User: A phenylalanine stands out on a helical face of my target, a MazG-like family protein from a Syntrophomonadaceae bacterium. How does my 70-residue minibinder meet it?

Target sequence: MNKSNNDVFAANLRVSEALKAELVEALSDLFKATLKNDHTKTCDSLATIITITYILGRKMGIDFTTLDYLANQKLQAGIMESDEEDQWFDDMRYLMLYLDNRKRG

Starting binder: MSSSSFSSSLSFESLISLLKALTDGSSPKVQKIIRDFVKLYKERGGVSLQEIADFLDDVRDAMKEAQEKL

Predicted structure:
Amino acid sequence: MNKSNNDVFAANLRVSEALKAELVEALSDLFKATLKNDHTKTCDSLATIITITYILGRKMGIDFTTLDYLANQKLQAGIMESDEEDQWFDDMRYLMLYLDNRKRG
Amino acid sequence: MSSSSFSSSLSFESLISLLKALTDGSSPKVQKIIRDFVKLYKERGGVSLQEIADFLDDVRDAMKEAQEKL
């Protein structure tokens, strides 16, 4: 009934809820940066979103490699569903290559 | 203007889906903010980027309020 397992679970849940609120804040910051054409703030917001997403997954029991695998699956599905506008078709393929290379490290 | 272009409509649905996943089981205030914004989008046929940013601030504030009441 108590103790360290319940304490760790409750602490992880509390951190996860705080991270969800911080993720929403980073999304707001991204839209604000877009309105101002502020490239530096755009990069900062995107990096914050990426960082929070991985940490949130880990707190929910999803390790980094599993999250990368699932992101690759979503990219493959997006490529199959994209209309032939090309530009983000190539971006999705380049991201898949990038994620594959990170699996070596 | 207005509003959602072709891609923006898909982006709005994706944003709302993400927020619903992040806020599932959250306070009634959070859920009402999201529901009201979706209704606004549908009634006007779109929203501006400033309105999205303001909406996200409201959601974040309500989420933090719910956490403070623990």

Model: That is target F31, which lies with V24, L27 and L35 along a hydrophobic strip bordered by E25, S28 and K32. The binder lays its third helix along the strip, with L19 and L22 reaching in from its first helix. Every structure and binding effect here is computed, not measured. Each candidate is compared with the template, the best design so far, which is initially your starting binder.

User: Is L19A+A53V+L56Q in the binder bad news for binding?

Model: Yes, predicted binding suffers greatly, and no reliable pose emerges. In the template, binder L56 nestles among target V24, L27, S28 and F31, while L19 touches V24 and A53 meets S28 and K32. A polar glutamine probably suits that greasy pocket poorly, though the other mutations may share the blame.

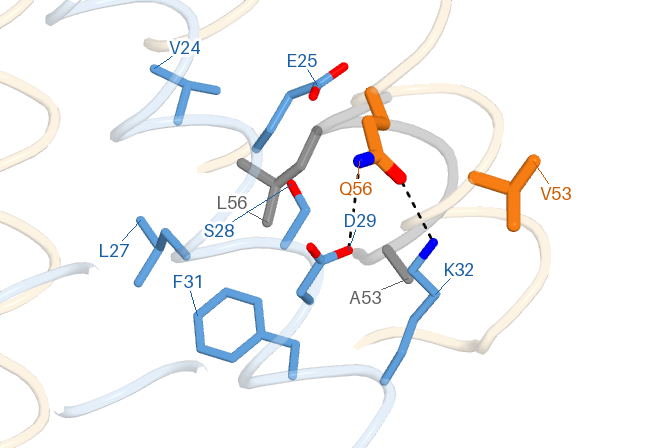
L56Q and A53V near target V24, L27, S28, F31 and K32, with old side chains gray, new ones orange and target residues blue. Dashes in these pictures mark polar contacts in a single prediction; the discussion ignores those that don't recur across predictions.

User: How does L15I+R60N+M63Y affect recognition of the target?

Model: Predicted recognition suffers badly, leaving the binder's placement uncertain. Binder L15 only grazes target L27, but R60 forms a salt bridge with target E25, and M63 lies across K20, A21 and V24. Asparagine gives up the charge, and a rigid tyrosine may not fit where flexible methionine does.

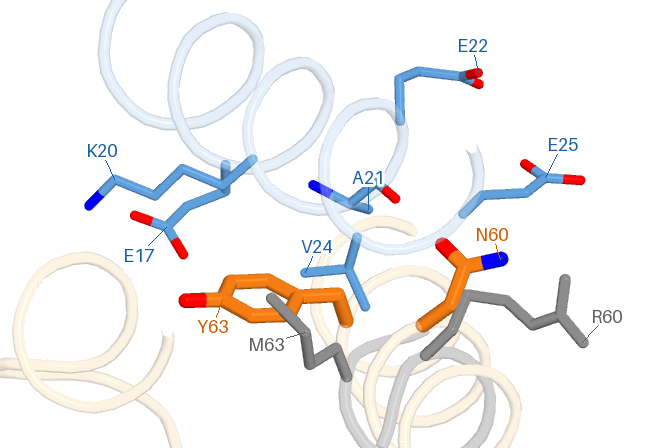
M63Y and R60N beside target K20, A21, V24 and E25.

User: Suppose I52W+K64H were introduced. What would happen to binding?

Model: It would probably weaken. Binder W52 still rests on target F31, but H64 loses the lysine's salt bridge to target E25 and its contact with A21, plausibly because histidine is shorter and mostly uncharged. Binder R60 also leaves target V24, while binder L10 picks up target W88.

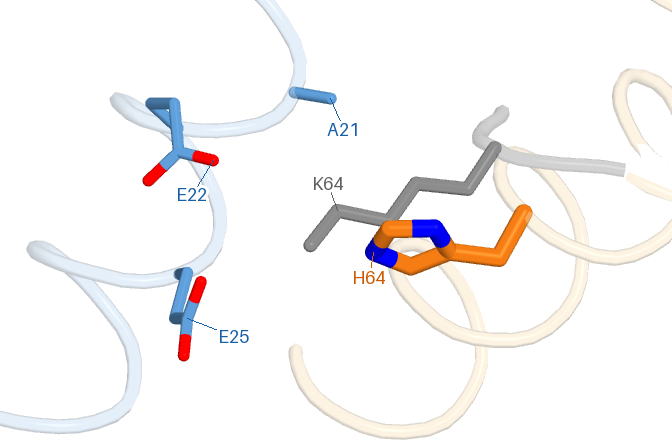
K64H near target A21, E22 and E25.

User: What's L18N+I52N+K64R likely to do to binding?

Model: Likely diminish it sharply, with no trustworthy complex predicted. Binder I52 normally covers target F31, and L18 brushes target L27. Making both polar may spoil the interface or the binder's own core. Arginine keeps the charge at 64, so it seems the milder change.

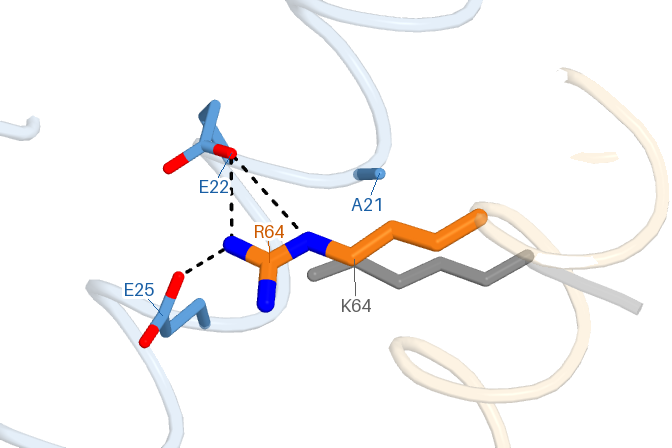
K64R near target A21, E22 and E25.

User: Say what L49I+K64R does to the interaction.

Model: It tightens the predicted interaction, and this candidate becomes the template. Binder I49 touches target F31 and L35 just as leucine does, and R64 keeps the salt bridge to target E25 without the lysine's contact with A21. Those contacts don't explain the gain, and neither mutation can be credited alone. K64R is evidently tolerable here, which points to the asparagines in the previous candidate.

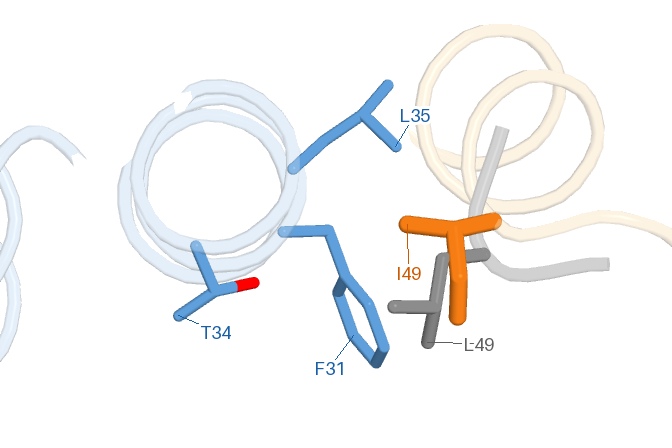
L49I beside target F31, T34 and L35.

User: Does R64F+L70N make the binder less effective?

Model: Yes, it is predicted to be less effective. Binder F64 leans on target A21 but cannot form the salt bridge to E25. Binder position 70 has no stable target contact before or after, so the missing charge is the likelier cause.

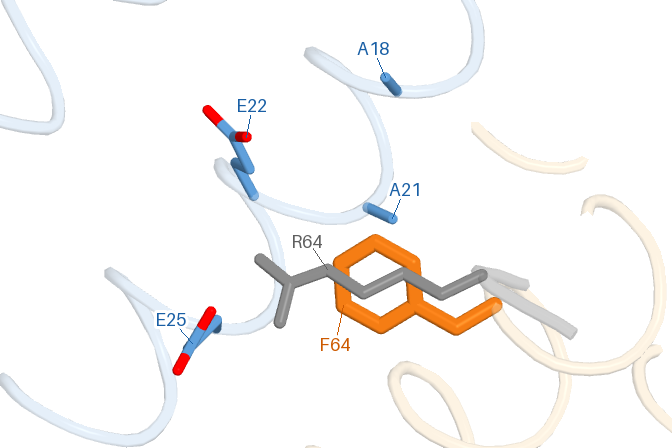
R64F near target A18, A21, E22 and E25.

User: Is S7N+I49H+A53G bad news for binding?

Model: Yes, predicted binding falls steeply. Binder H49 keeps target F31 but loses L35, and G53 keeps the backbone hydrogen bond to target S28 but loses K32. Binder position 7 stays unengaged. Thinner hydrophobic packing may be responsible, along with glycine's tendency to loosen a helix.

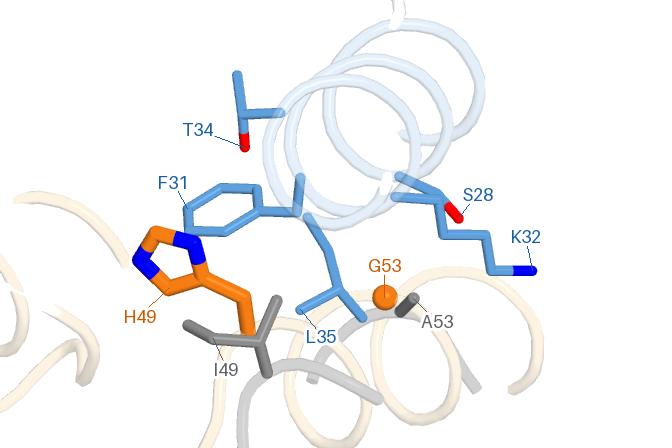
A53G and I49H near target S28, F31, K32 and L35.

User: Help me understand the effect of L56A+L70V on recognition.

Model: Recognition is expected to suffer severely, and the binder finds no convincing pose. Binder L70 has no lasting target contact in the template, so suspicion falls on L56A. Alanine is probably too small to fill the space among target V24, L27, S28 and F31.

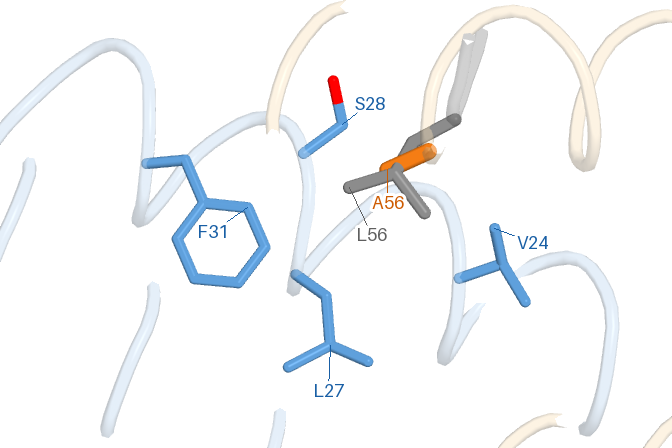
L56A facing target V24, L27, S28 and F31.

User: Suppose the binder carried L22H+L56A+D57E. What then?

Model: Binding would probably weaken drastically, again without a dependable pose. Besides shrinking binder L56, this puts a polar ring where binder L22 meets target K20 and L23. It also lengthens binder D57, which hydrogen-bonds to target S28 and pairs with K32. Since L56A appears in the previous loss too, little can be inferred about the other mutations.

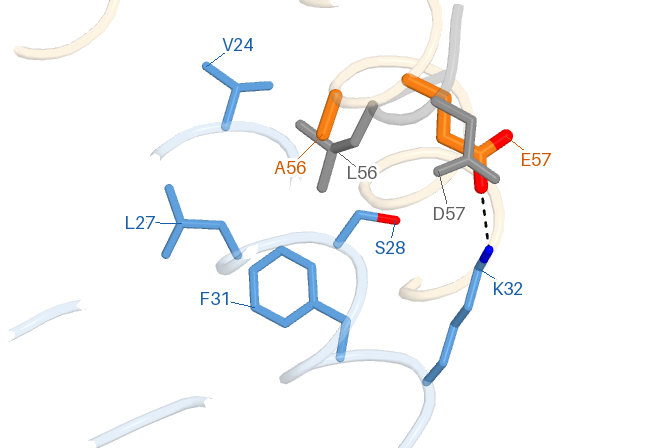
L56A and D57E beside target V24, L27, S28, F31 and K32.

User: What's L56I+R60K+R64Y likely to do?

Model: Likely diminish binding. Binder I56 retains the leucine's partners, but both salt bridges to target E25 disappear. Binder K60 merely touches E25 and leaves V24, while Y64 hydrogen-bonds to E25 and lies against it and A21.

Elsewhere, binder I49 loses target F31 and binder A53 loses target S28 and K32, although binder L22 and D57 gain packing on target V24 and K32 respectively. Both the lost charge pairing and the shifted fit could matter.

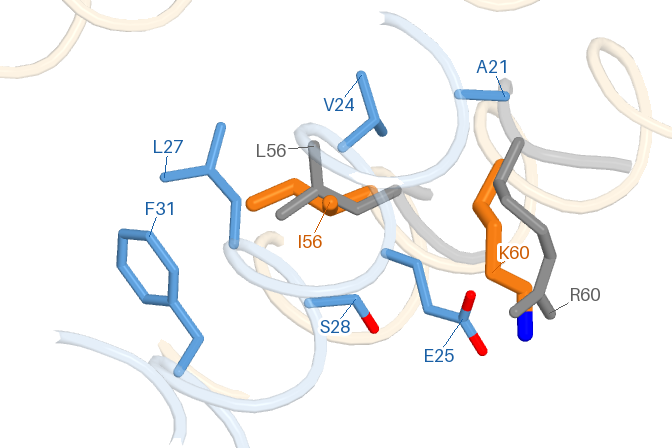
L56I and R60K near target V24, E25, L27, S28 and F31.

User: Tell me what I49L+R64E does to the interaction.

Model: It loosens the modelled interaction. Binder position 49 returns to leucine and still touches target F31 and L35. Binder E64 gives up the salt bridge to target E25 and sits close to target E22, where like charges probably repel.

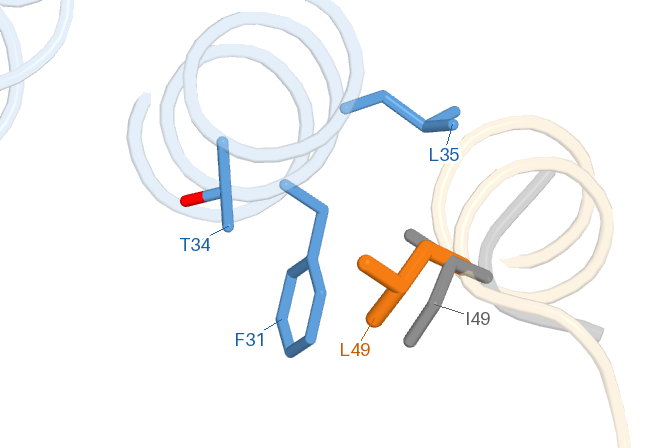
I49L beside target F31, T34 and L35.

User: Does L19Y+R60N+L70F render the binder less effective?

Model: Yes, far less effective in the prediction, which settles on no clear pose. Tyrosine may crowd the spot where binder L19 meets target V24, and R60N again removes a partner for target E25. Binder L70 has no regular contact to lose. Both candidates carrying R60N fare badly, but neither isolates it.

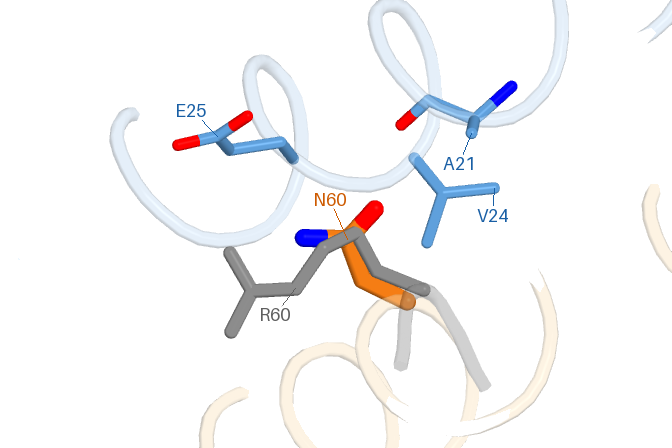
R60N near target A21, V24 and E25.

User: Is V59W+Q67N bad news for binding?

Model: Yes, predicted binding drops heavily, and the pose is unresolved. Binder V59 sits against target V24, where tryptophan may simply be too large. Binder Q67 rests on target E17 and hydrogen-bonds to its backbone, which the shorter asparagine might not reach.

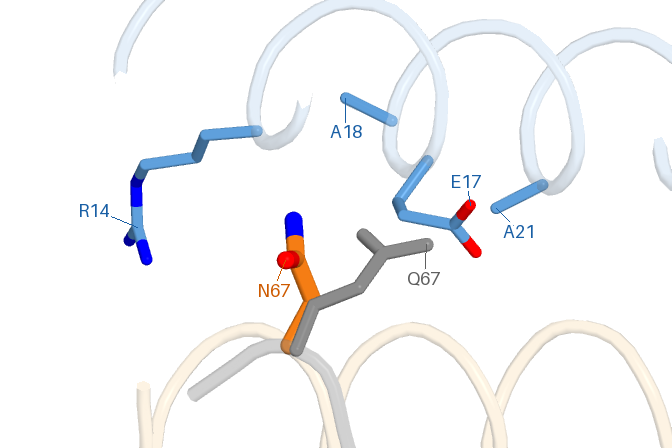
Q67N near target R14, E17, A18 and A21.

User: I wonder how A53I+R64A+Q67Y affects recognition.

Model: Predicted recognition looks essentially the same, so the template stays. Binder A64 loses the salt bridge to target E25, and I53 trades the hydrogen bond to target S28 for packing on F31, keeping K32. Binder Y67 gives up the hydrogen bond to target E17 but lies on E17 and A18, with a backbone hydrogen bond to R14.

Binder E68 also gains a backbone hydrogen bond to target R14, binder R60 reaches target A21 and pairs with E22, and binder Q50 leaves target L35. Gains may offset losses, so a positive charge at 64 seems helpful without being essential.

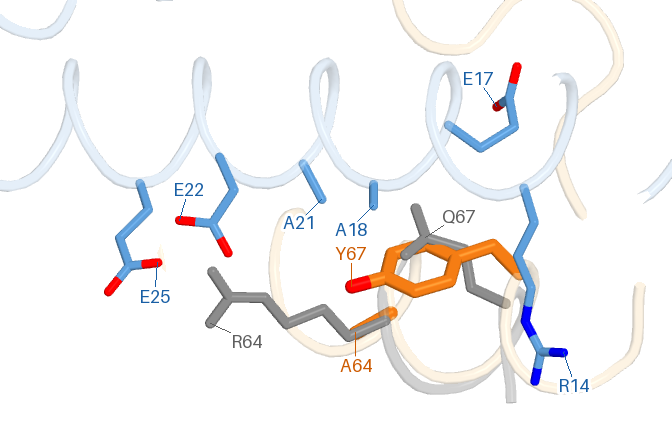
Q67Y and R64A near target R14, E17, A18, E22 and E25.

User: Suppose S5A+I49V were introduced. What would binding do?

Model: Probably change very little, and neither mutation is kept. Binder V49 still reaches target F31 and L35, so a smaller branched hydrophobe appears sufficient. In the binder's opening loop, A5 loses only a faint touch on target G78.

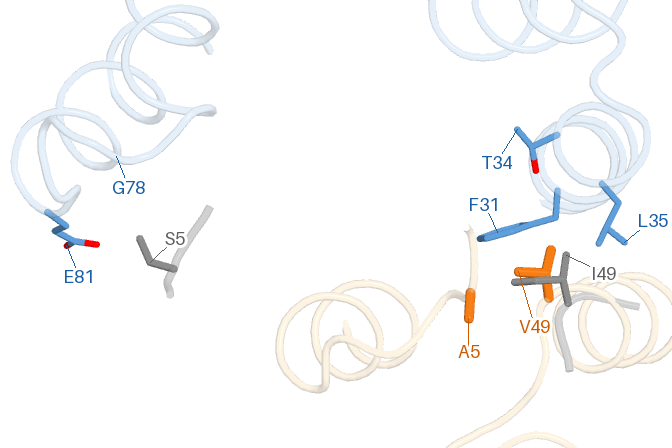
I49V and S5A with target F31, L35, G78 and E81.

User: What's L22N+A53R+R60E likely to do to binding?

Model: Likely diminish it greatly, with no credible pose to inspect. Binder E60 would turn attraction to target E25 into repulsion, R53 would bring positive charge near target K32, and N22 would weaken packing on target K20 and L23. Any of these could contribute.

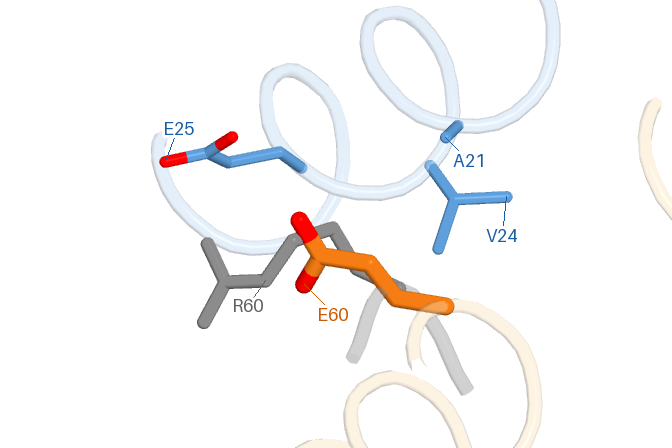
R60E near target A21, V24 and E25.

User: Say what L22F+I49P does to the interaction.

Model: It loosens the predicted interaction drastically, leaving the docking in doubt. Proline may distort the binder's third helix where I49 meets target F31 and L35. Phenylalanine may also be too bulky where binder L22 fits against target K20 and L23.

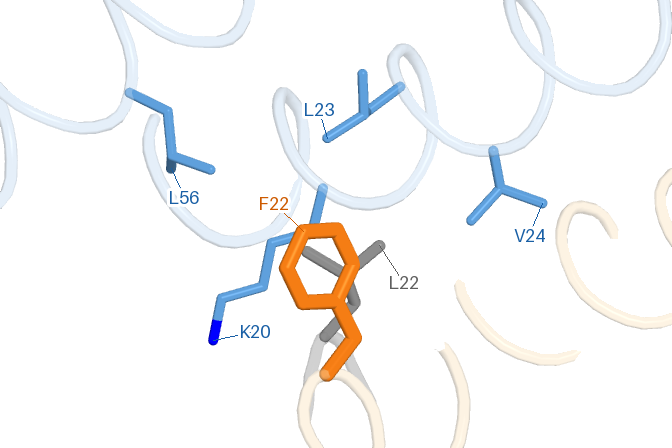
L22F near target K20, L23, V24 and L56.

User: Does M1N+S3N+Q67I make the binder less effective?

Model: No, it is predicted to be more effective, and it becomes the template. Binder I67 gives up the glutamine's hydrogen bond to target E17, but packs on E17 and A18 and makes a backbone hydrogen bond to R14. Binder L70 now reaches target L13.

Neither new asparagine holds onto the target, and binder M1 only skims target D86 beforehand. Closer seating of the helix end is therefore a plausible explanation, though Q67I is never tested alone.

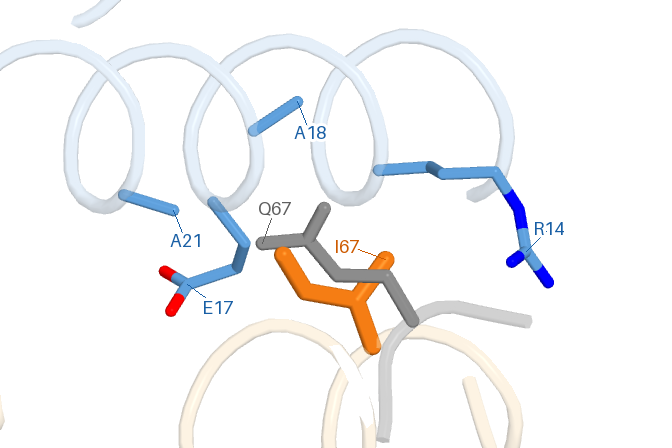
Q67I beside target R14, E17, A18 and A21.

User: Is S2P+E43K bad news for binding?

Model: No, it's neutral news in the prediction, and the template is unchanged. Binder position 2 lies in a loop and position 43 in the second helix. Neither engages the target consistently before or after, which may explain the tolerance.

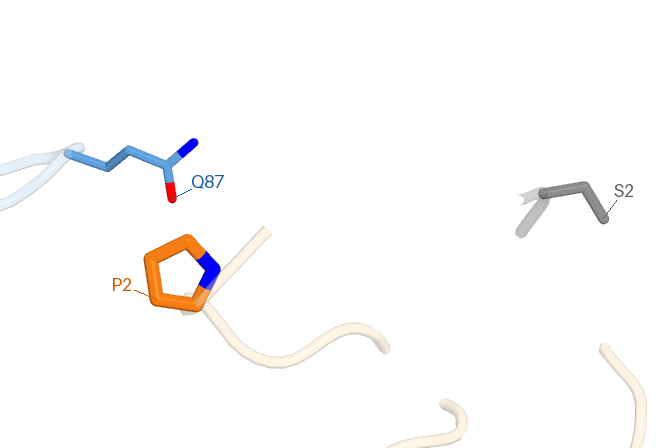
S2P near target Q87, with the old binder laid onto the new pose.

User: Which design comes out best, and what does this target want?

Model: The best carries M1N+S3N+L49I+K64R+Q67I, with a confidently modelled interface and better predicted binding than the start.

Final binder: NSNSSFSSSLSFESLISLLKALTDGSSPKVQKIIRDFVKLYKERGGVSIQEIADFLDDVRDAMREAIEKL

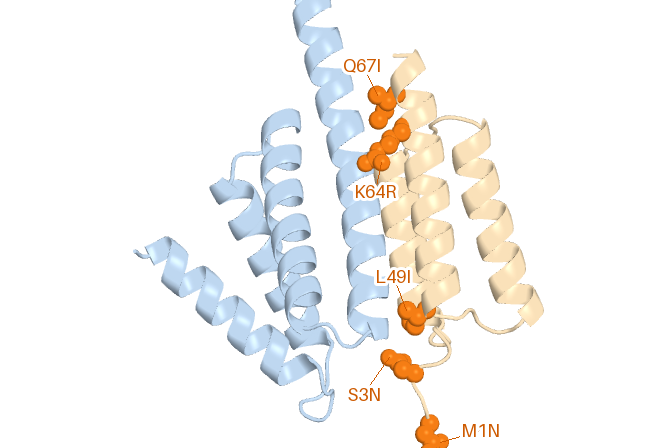
The whole final complex, target pale blue and binder pale orange, with side chains that differ from the start as orange spheres.

The predictions favor well-fitted hydrophobic side chains along the target's strip from V24 to L35. Binder L56 is central, with I52 and an aliphatic residue at 49 covering target F31. Binder L19, L22, V59 and M63 surround target K20 to V24.

Along the border, they favor complementary charges: binder D57 by target S28 and K32, and arginines at binder 60 and 64 facing the acidic patch of target E22 and E25. At the helix end, they favor isoleucine at binder 67 against target E17 and A18, with L70 reaching L13 and R14.

Most mutations come in groups, so the warnings are inferences. The predictions argue against small or polar residues at binder 56, polar ones at 49 and 52, and acids at 60 or 64. They also discourage aromatic bulk at 19, 22, 59 and 63, and glycine or proline in the binding helix.